# Substitutions in a minibinder against a FlgD/Vpr Ig-like domain-containing protein

The target is a FlgD/Vpr Ig-like domain-containing protein from a candidate division KSB1 bacterium.

Target sequence, possibly a single domain: MDFLTEHVAIVETERNENDYDALQLETYRGKSPRKPHQFILESVKPNPYHFTENSAGAIVHYELPENAVVSLELFDHTNRRVRLIASTINIAGRHTVQWDGRDDRGRVLSRGRYLLKFEAAGASGCICQATQPVMFIPPESCEV

Starting binder sequence: MKKIKKYIFIIPVDKDFKSKLQEAFKEIEKIIKENKFDIKPYATFVRYKGKKYLIIVLEKPIQ

Predicted structure:
């Protein structure tokens, strides 16, 4: 496989309306008033995350010192990806995303420990990788 | 039928990644501005046969 170039491939394809259901919507927008000096992934809150249908979910804050591609993924204990939380390009600044306790198919996750993996690649070519554990507790988790 | 224009960047995460990504970002910003921010970006890191890649896709619906 030859992935060696920065060539832009322009592809026209027929779109199925369902093909967009998996995309995280993100747009490149105006500048942040304050520019962070380093990449940071802040602690997810709440953690442990006790799922309710009424909550805003788990909040993930991160900072970018420059315009960057950002990937936020959630993995289970077998190192399988269960949710793509964010996949986008952000301008430099502070960003907030939410995770609703659901996998990529919209199903509430099983009880357990998960790993949140943050990867960012800035316009300068700098890469940041960070992980943190997240404990998830579904609605029927109180058996004790 | 609806058509989607895709701009695809596949960048190996290797010793040349920094310069290649810098060049890609210049083109990405140009594409986003030229399309008046009517662009849906997607970006992910993948591993294929032991190597890591950054894949960036910019999608624009066209008529």
């Amino acid at each position: 496989m030859d992935f060696l170039t920065e060539h832009v491939a322009i592809v026209e394809t027929e779109r199925n309306e369902n093909d967009y259901d998996a995309l995280q919507l993100e747009t490149y927008r105006g500048k942040s008033p304050r520019k962070p000096h380093q990449f940071i992934l802040e602690s997810v809150k709440p953690n442990p995350y006790h799922f309710t249908e009424n909550s805003a979910g788990a909040i993930v804050h991160y900072e970018l010192p420059e315009n960057a591609v950002v990937s936020l993924e959630l993995f289970d204990h077998t190192n399988r990806r269960v949710r793509l939380i964010a996949s986008t390009i952000n301008i430099a600044g502070r960003h907030t995303v939410q995770w609703d306790g659901r996998d990529d198919r919209g199903r509430v996750l099983s009880r357990g420990r998960y790993l949140l993996k943050f990867e960012a690649a800035g316009a300068s070519g700098c890469i940041c990788q960070a992980t943190q554990p997240v404990m998830f507790i579904p609605p029927e988790s109180c058996e004790v | 039928m609806k058509k989607i224009k895709k701009y695809i960047f596949i960048i190996p995460v290797d010793k040349d990644f920094k310069s290649k990504l810098q060049e890609a970002f210049k083109e990405i910003e140009k594409i986003i501005k030229e399309n008046k921010f009517d662009i849906k970006p997607y970006a992910t890191f993948v591993r294929y046969k032991g190597k890591k890649y950054l894949i960036i896709v910019l999608e624009k619906p066209i008529q």

Every structure and outcome here reflects a computed view of the interface, and none comes from a laboratory measurement.

## L21F

What is the predicted impact of L21F on binding strength? It increases greatly, and this variant becomes the working design.

In the binder's helix, L21 rests against target A121 and G125. Phenylalanine keeps A121 and trades G125 for V69 and G122. Its broad ring plausibly suits a surface made of such small residues, although the binder also shifts on the target, so the gain may not be entirely local.

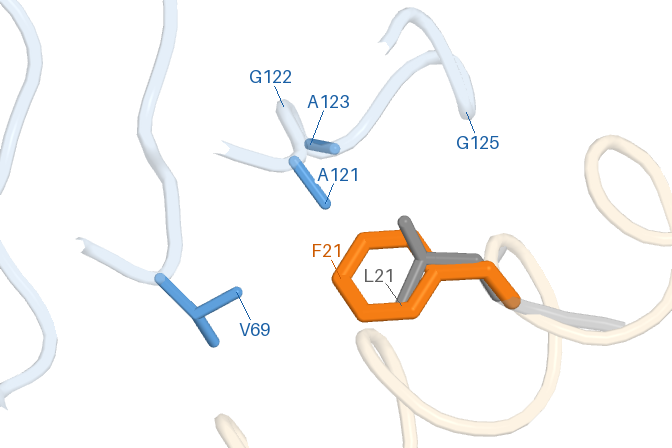
L21F near target V69, A121 and G122, with the old binder laid onto the new pose, the old side chain gray, the new one orange and target residues blue. Only one of the repeated predictions is pictured each time, with dashes for its possible hydrogen bonds; the text follows the consensus of the predictions, so the two can differ.

## K60N

Does K60N tend to improve or spoil modelled binding? It seems to do neither, so K60 stays.

This lysine in the binder's third strand has no steady partner, and asparagine only grazes target Y20. A salt bridge appears between binder K20 and target E6 without evident benefit.

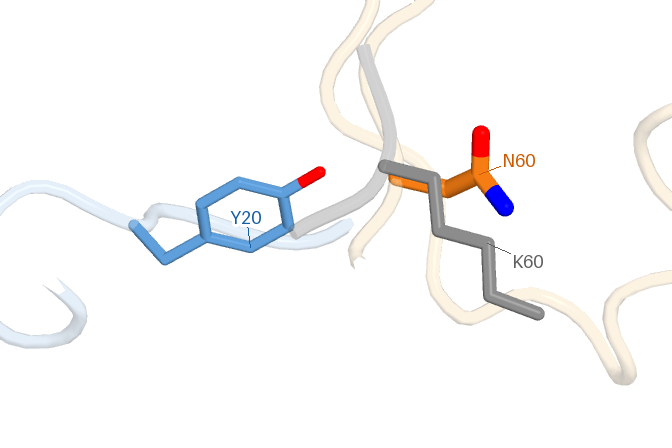
K60N beside target Y20, with the old binder overlaid on the new pose.

## F45M

Does F45M strengthen predicted binding? No, it gets much weaker, and F45 is kept.

F45, in the binder's second strand, lies against target E119. With methionine, the binder cannot be placed reliably, so there are no new contacts to interpret. A flexible chain may be a poor replacement for a flat, rigid ring.

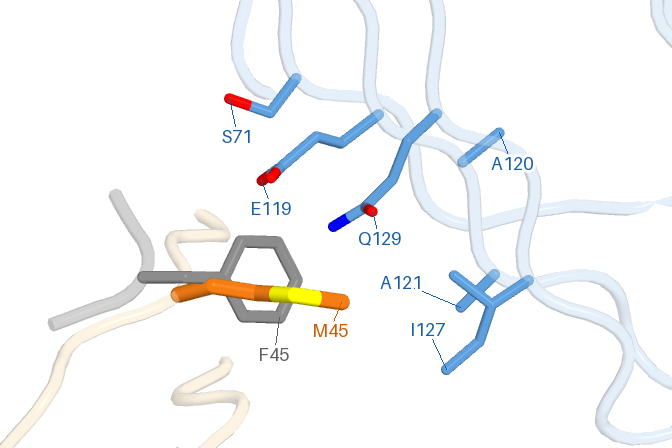
F45M with target S71, E119, A120 and Q129.

## D38K

Would the D38K variant be a stronger or a weaker candidate? Stronger, according to the prediction, and D38K joins L21F in the working design.

The binder's loop aspartate makes no lasting contact, whereas lysine brushes target D21 and Q24. Replacing a negative charge with a positive one near D21 probably improves the electrostatics. Binder K5 and K40 also gain packing against target V8 and Y20, respectively.

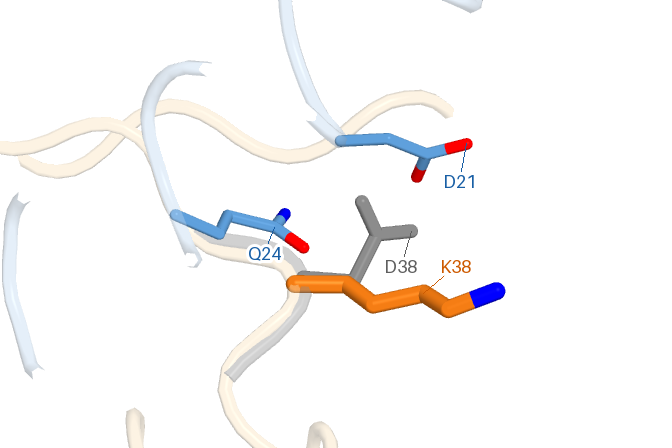
D38K near target D21 and Q24, with the old binder overlaid on the new pose.

## K5E

Will the target be bound less tightly after K5E? Yes, less tightly in the model, so K5 remains.

In the binder's first strand, lysine leans on target V8. Glutamate instead lies against target H7 and hydrogen-bonds to it. That bond may not repay the cost of bringing a negative charge to a target segment that already carries E6.

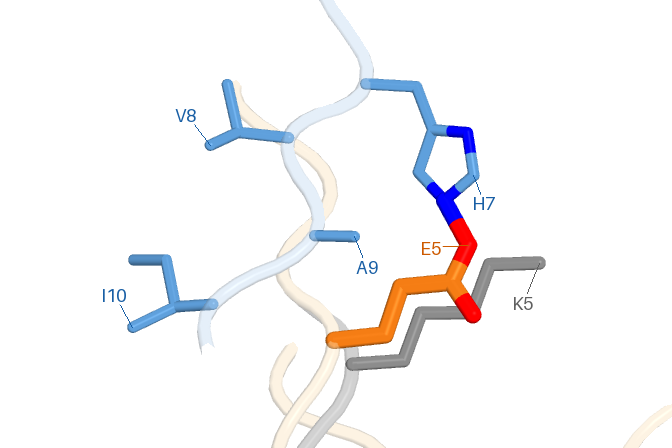
K5E alongside target H7, V8, A9 and I10.

## F21L

Does F21L raise computed affinity? It doesn't; it lowers it sharply, and F21 stays.

Restoring leucine to the binder's helix gives up target V69 and G122 and returns the contacts to A121 and G125. The ring's advantage therefore holds with K38 present, supporting the idea that it fits this patch particularly well.

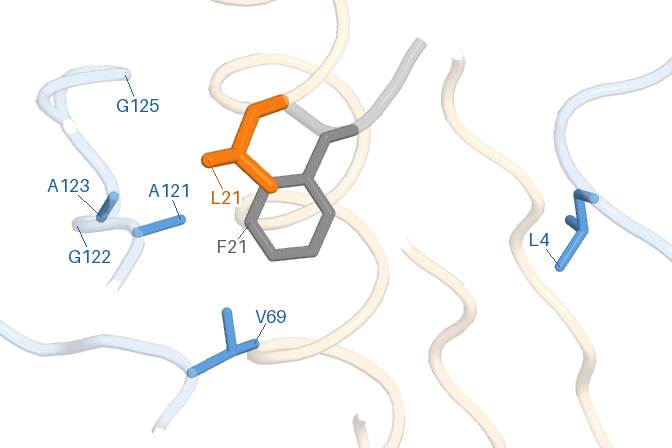
F21L among target V69, A121, G122 and G125.

## F17E

How does F17E affect predicted binding strength? It decreases greatly, and the substitution is dropped.

F17 in the binder's helix covers target A121 and I127, while glutamate finds no stable partner. A carboxylate is probably ill suited to this nonpolar patch. The disturbance also spreads, as binder F21 and I56 both lose touch with target V69.

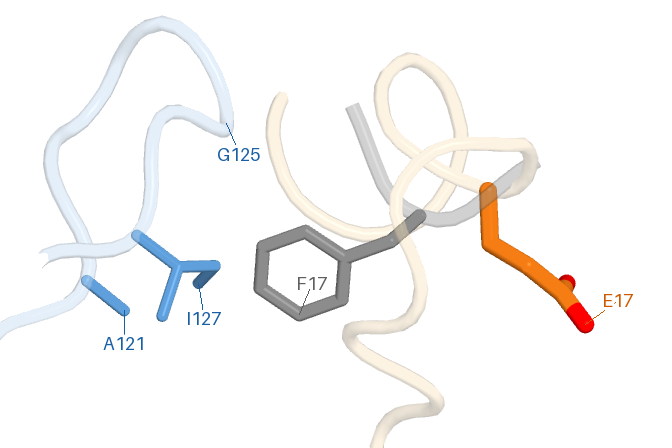
F17E facing target A121, G125 and I127.

## K52R

Is K52R expected to improve binding or spoil it? Apparently neither, and the working design keeps K52.

From the binder's third strand, both lysine and arginine form a salt bridge with target E119. Either positive group seems adequate, and a new backbone hydrogen bond between binder K36 and target Q24 brings no clear advantage.

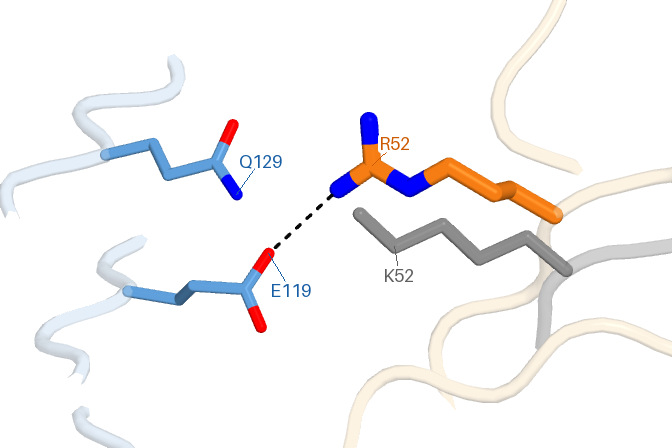
K52R with target E119 and Q129.

## K6V

Does K6V strengthen binding in the model? No, it stays about the same, and K6 is retained.

In the binder's first strand, K6 makes a backbone-to-backbone hydrogen bond with target A9, while valine makes one with target H7. Strand pairing uses main-chain atoms, which may explain why such different side chains are tolerated.

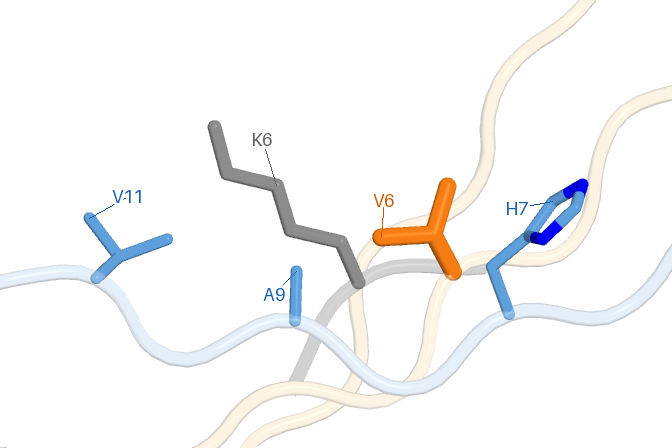
K6V beside target H7, A9 and V11.

## F21T

Would F21T make a stronger or a weaker candidate? Weaker, the prediction suggests, so F21 is kept.

Threonine touches only target G125, abandoning the ring's contacts with V69, A121 and G122. Along the helix, binder F17 loses target A121 but picks up G125. The small side chain seems unable to span the surface that phenylalanine covers.

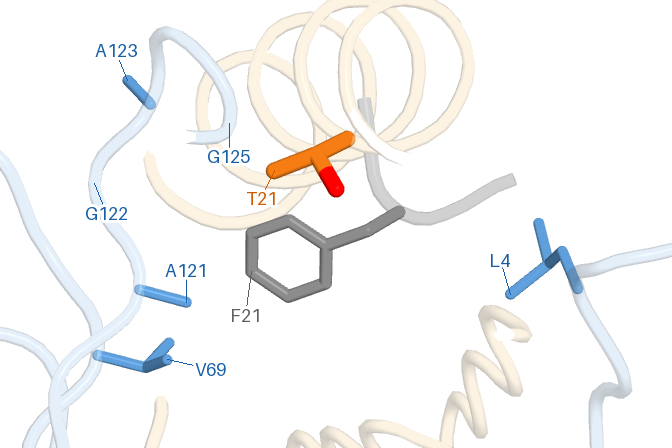
F21T among target V69, A121, G122 and G125.

## K18R

Will K18R loosen the predicted hold on the target? No, it is about equally tight, and K18 stays.

This lysine in the binder's helix lies over target S124 and G125. Arginine keeps the G125 contact and hydrogen-bonds to the S124 backbone. At a loop where water can presumably supply the same bond, the net gain may be negligible.

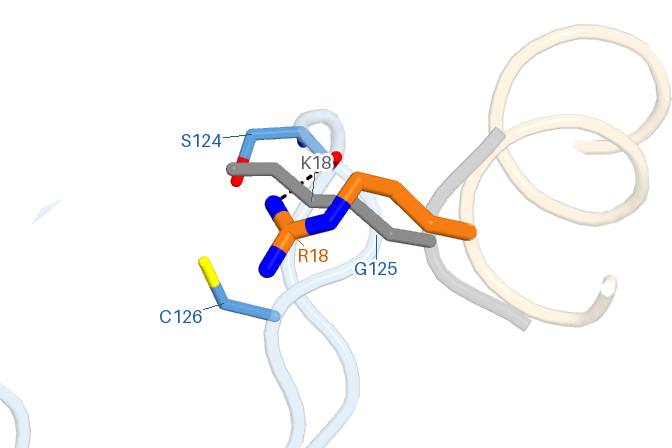
K18R next to target S124, G125 and C126.

## K60E

Does K60E raise expected affinity? It doesn't; it lowers it, and the variant is set aside.

Both side chains merely skim target Y20, although binder K40 loses its packing there and binder K5 leaves target V8. Since asparagine is tolerated at this position, adding a negative charge near an acidic stretch of the target is a likelier cause than losing lysine.

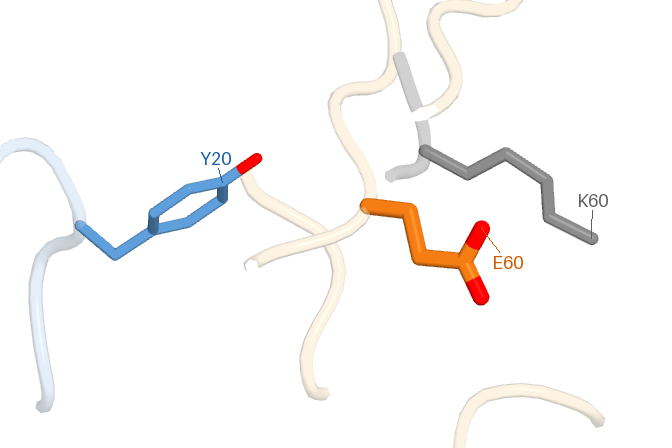
K60E beside target Y20.

## K2T

What does K2T do to modelled binding strength? It leaves it essentially unaffected, so K2 remains.

In the binder's first strand, K2 pairs with the backbone of target T13 and forms a salt bridge with target E17. Threonine has only glancing contact with target V11, E12, T13 and R15, while binder E23 gains target M1. These contacts do not explain why the loss costs so little.

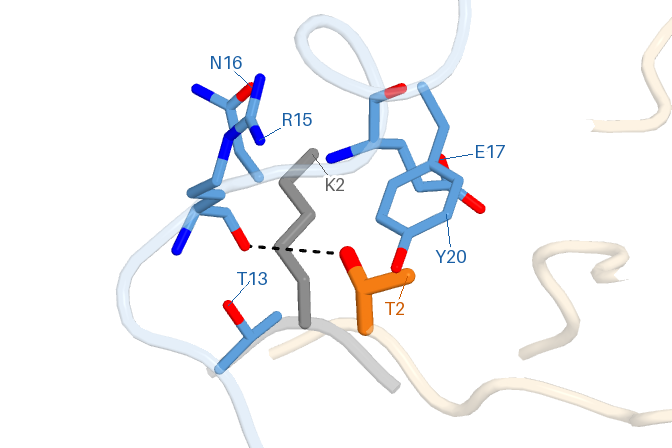
K2T near target T13, R15 and E17.

## A24L

Does A24L tend to help or harm predicted binding? It seems to do neither and is not carried forward.

Neither alanine nor leucine at this position in the binder's helix engages the target consistently. The extra hydrophobic bulk presumably has no target surface to bury.

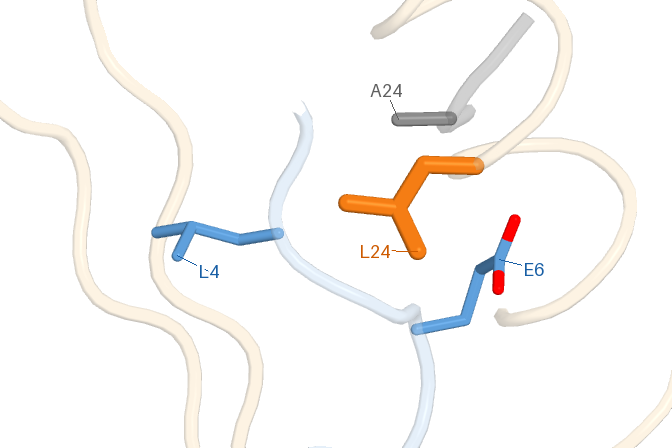
A24L with target L4 and E6.

## F21V

Does F21V strengthen computed binding? No, it becomes far weaker, and the working design retains F21.

Valine meets target A123 and G125 in place of V69, A121 and G122, and binder F25 loses target I89. Being hydrophobic is evidently not enough here, and the ring's shape and reach probably matter. The contacts leave unclear why valine and leucine cost more than threonine.

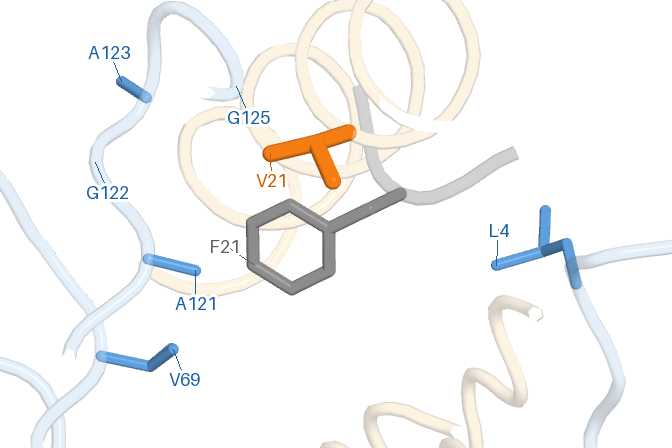
F21V among target V69, A121, A123 and G125.

## I32V

Would the I32V variant bind more strongly or more weakly? More weakly, by prediction, so I32 stays.

In the working design, this helix residue sits against target Y28. Valine, one carbon smaller, contacts target L23 instead, and binder F37 also parts from Y28. Isoleucine may hold together a small hydrophobic cluster around the tyrosine.

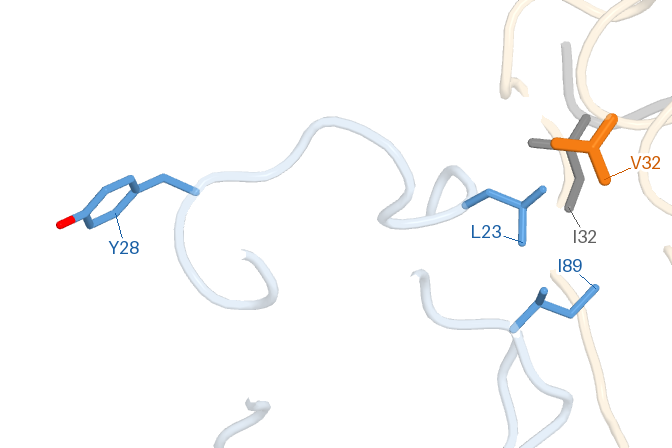
I32V with target L23, Y28 and I89.

## F45N

Will the target be held less tightly after F45N? Yes, far less tightly in the model, and F45 is kept.

Asparagine replaces the binder ring's packing against target E119 with a hydrogen bond to the same residue. A polar partner looks natural for glutamate, but the broad aromatic face appears to be worth much more.

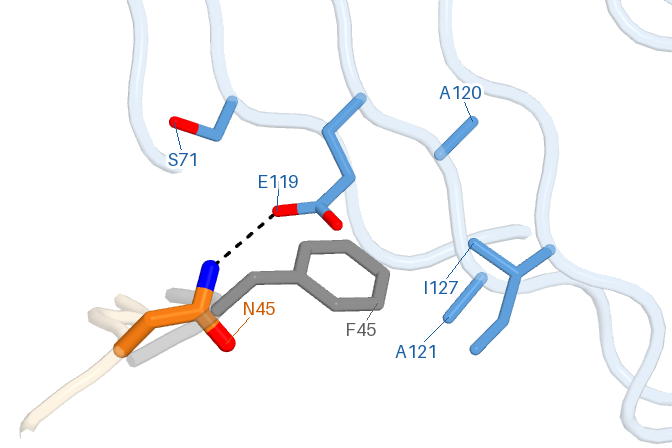
F45N near target S71, E119 and A120.

## A43V

Does A43V raise predicted affinity? It does, and it joins L21F/D38K in the working design.

In the binder's second strand, alanine touches target V69 and makes a backbone hydrogen bond with target S87. Valine preserves both and adds packing against target V70, S87 and T88, while binder T44 gains a hydrogen bond to target E73. The branched side chain, well suited to strands, probably fills spare room.

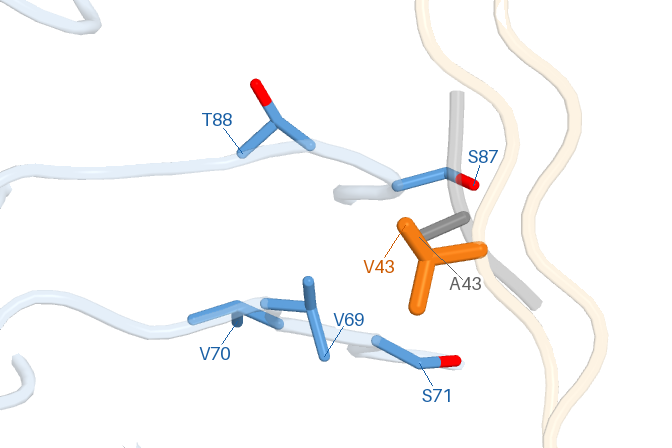
A43V against target V69, V70, S87 and T88.

## F45L

What impact is F45L expected to have on binding strength? A large decrease, so F45 remains.

Leucine still touches target E119 and also reaches Q129, but binder V43 loses its packing against target S87 and T88, and binder F17 loses target A121. Together with methionine and asparagine, this suggests that the ring's shape matters, perhaps by helping to seat the surrounding interface.

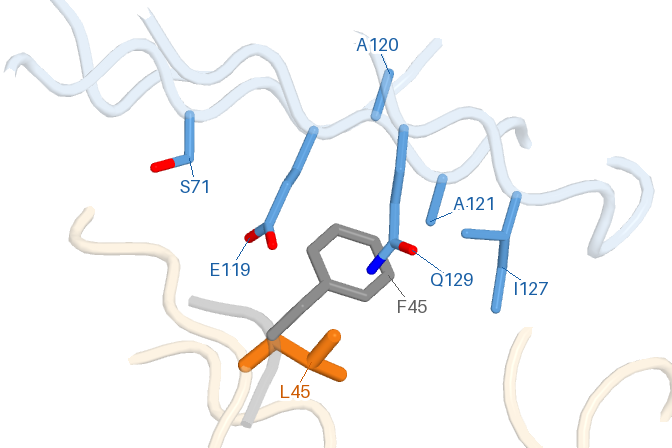
F45L with target S71, E119 and Q129.

## What the target wants from a binder

The best design overall is L21F/D38K/A43V. It is predicted to bind far better than the starting design, and its interface is modelled with confidence.

Final binder sequence: MKKIKKYIFIIPVDKDFKSKFQEAFKEIEKIIKENKFKIKPYVTFVRYKGKKYLIIVLEKPIQ

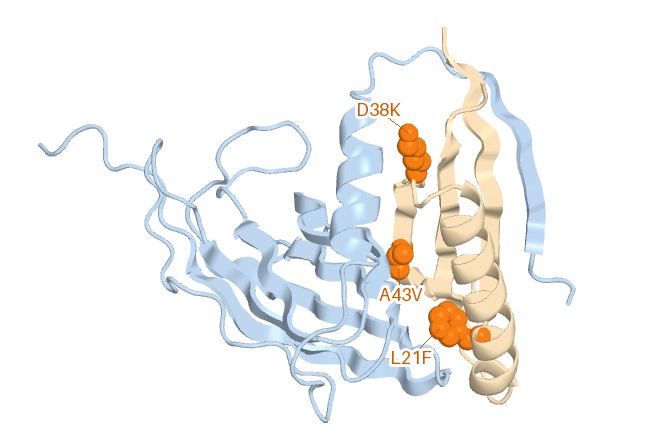
The final complex, with the target pale blue, the binder pale orange and the L21F/D38K/A43V side chains as orange spheres.

The predictions favor phenylalanine at binder positions 17, 21 and 45. F17 covers target A121 and I127, F21 spans target V69, A121 and G122, and F45 lies against target E119. The case for a ring is strongest at 21 and 45, since only glutamate is tried at 17. Branched hydrophobic side chains complete the packing, with valine preferred to alanine at binder position 43 and isoleucine to valine at 32.

Around this core, the predictions favor lysine at binder position 38, near target D21, and accept lysine or arginine at 52, opposite target E119. Binder positions 2, 6, 18 and 24 tolerate the substitutions tried. Binder Q22, F25, E29, L54 and I56 also line the interface, but their importance is untested.

The changes to avoid, on these predictions, are replacing the rings at binder positions 17, 21 or 45, shortening I32, and placing glutamate at 5 or 60. A new hydrogen bond is no assurance of better predicted binding, especially when it comes at the expense of well-fitted packing.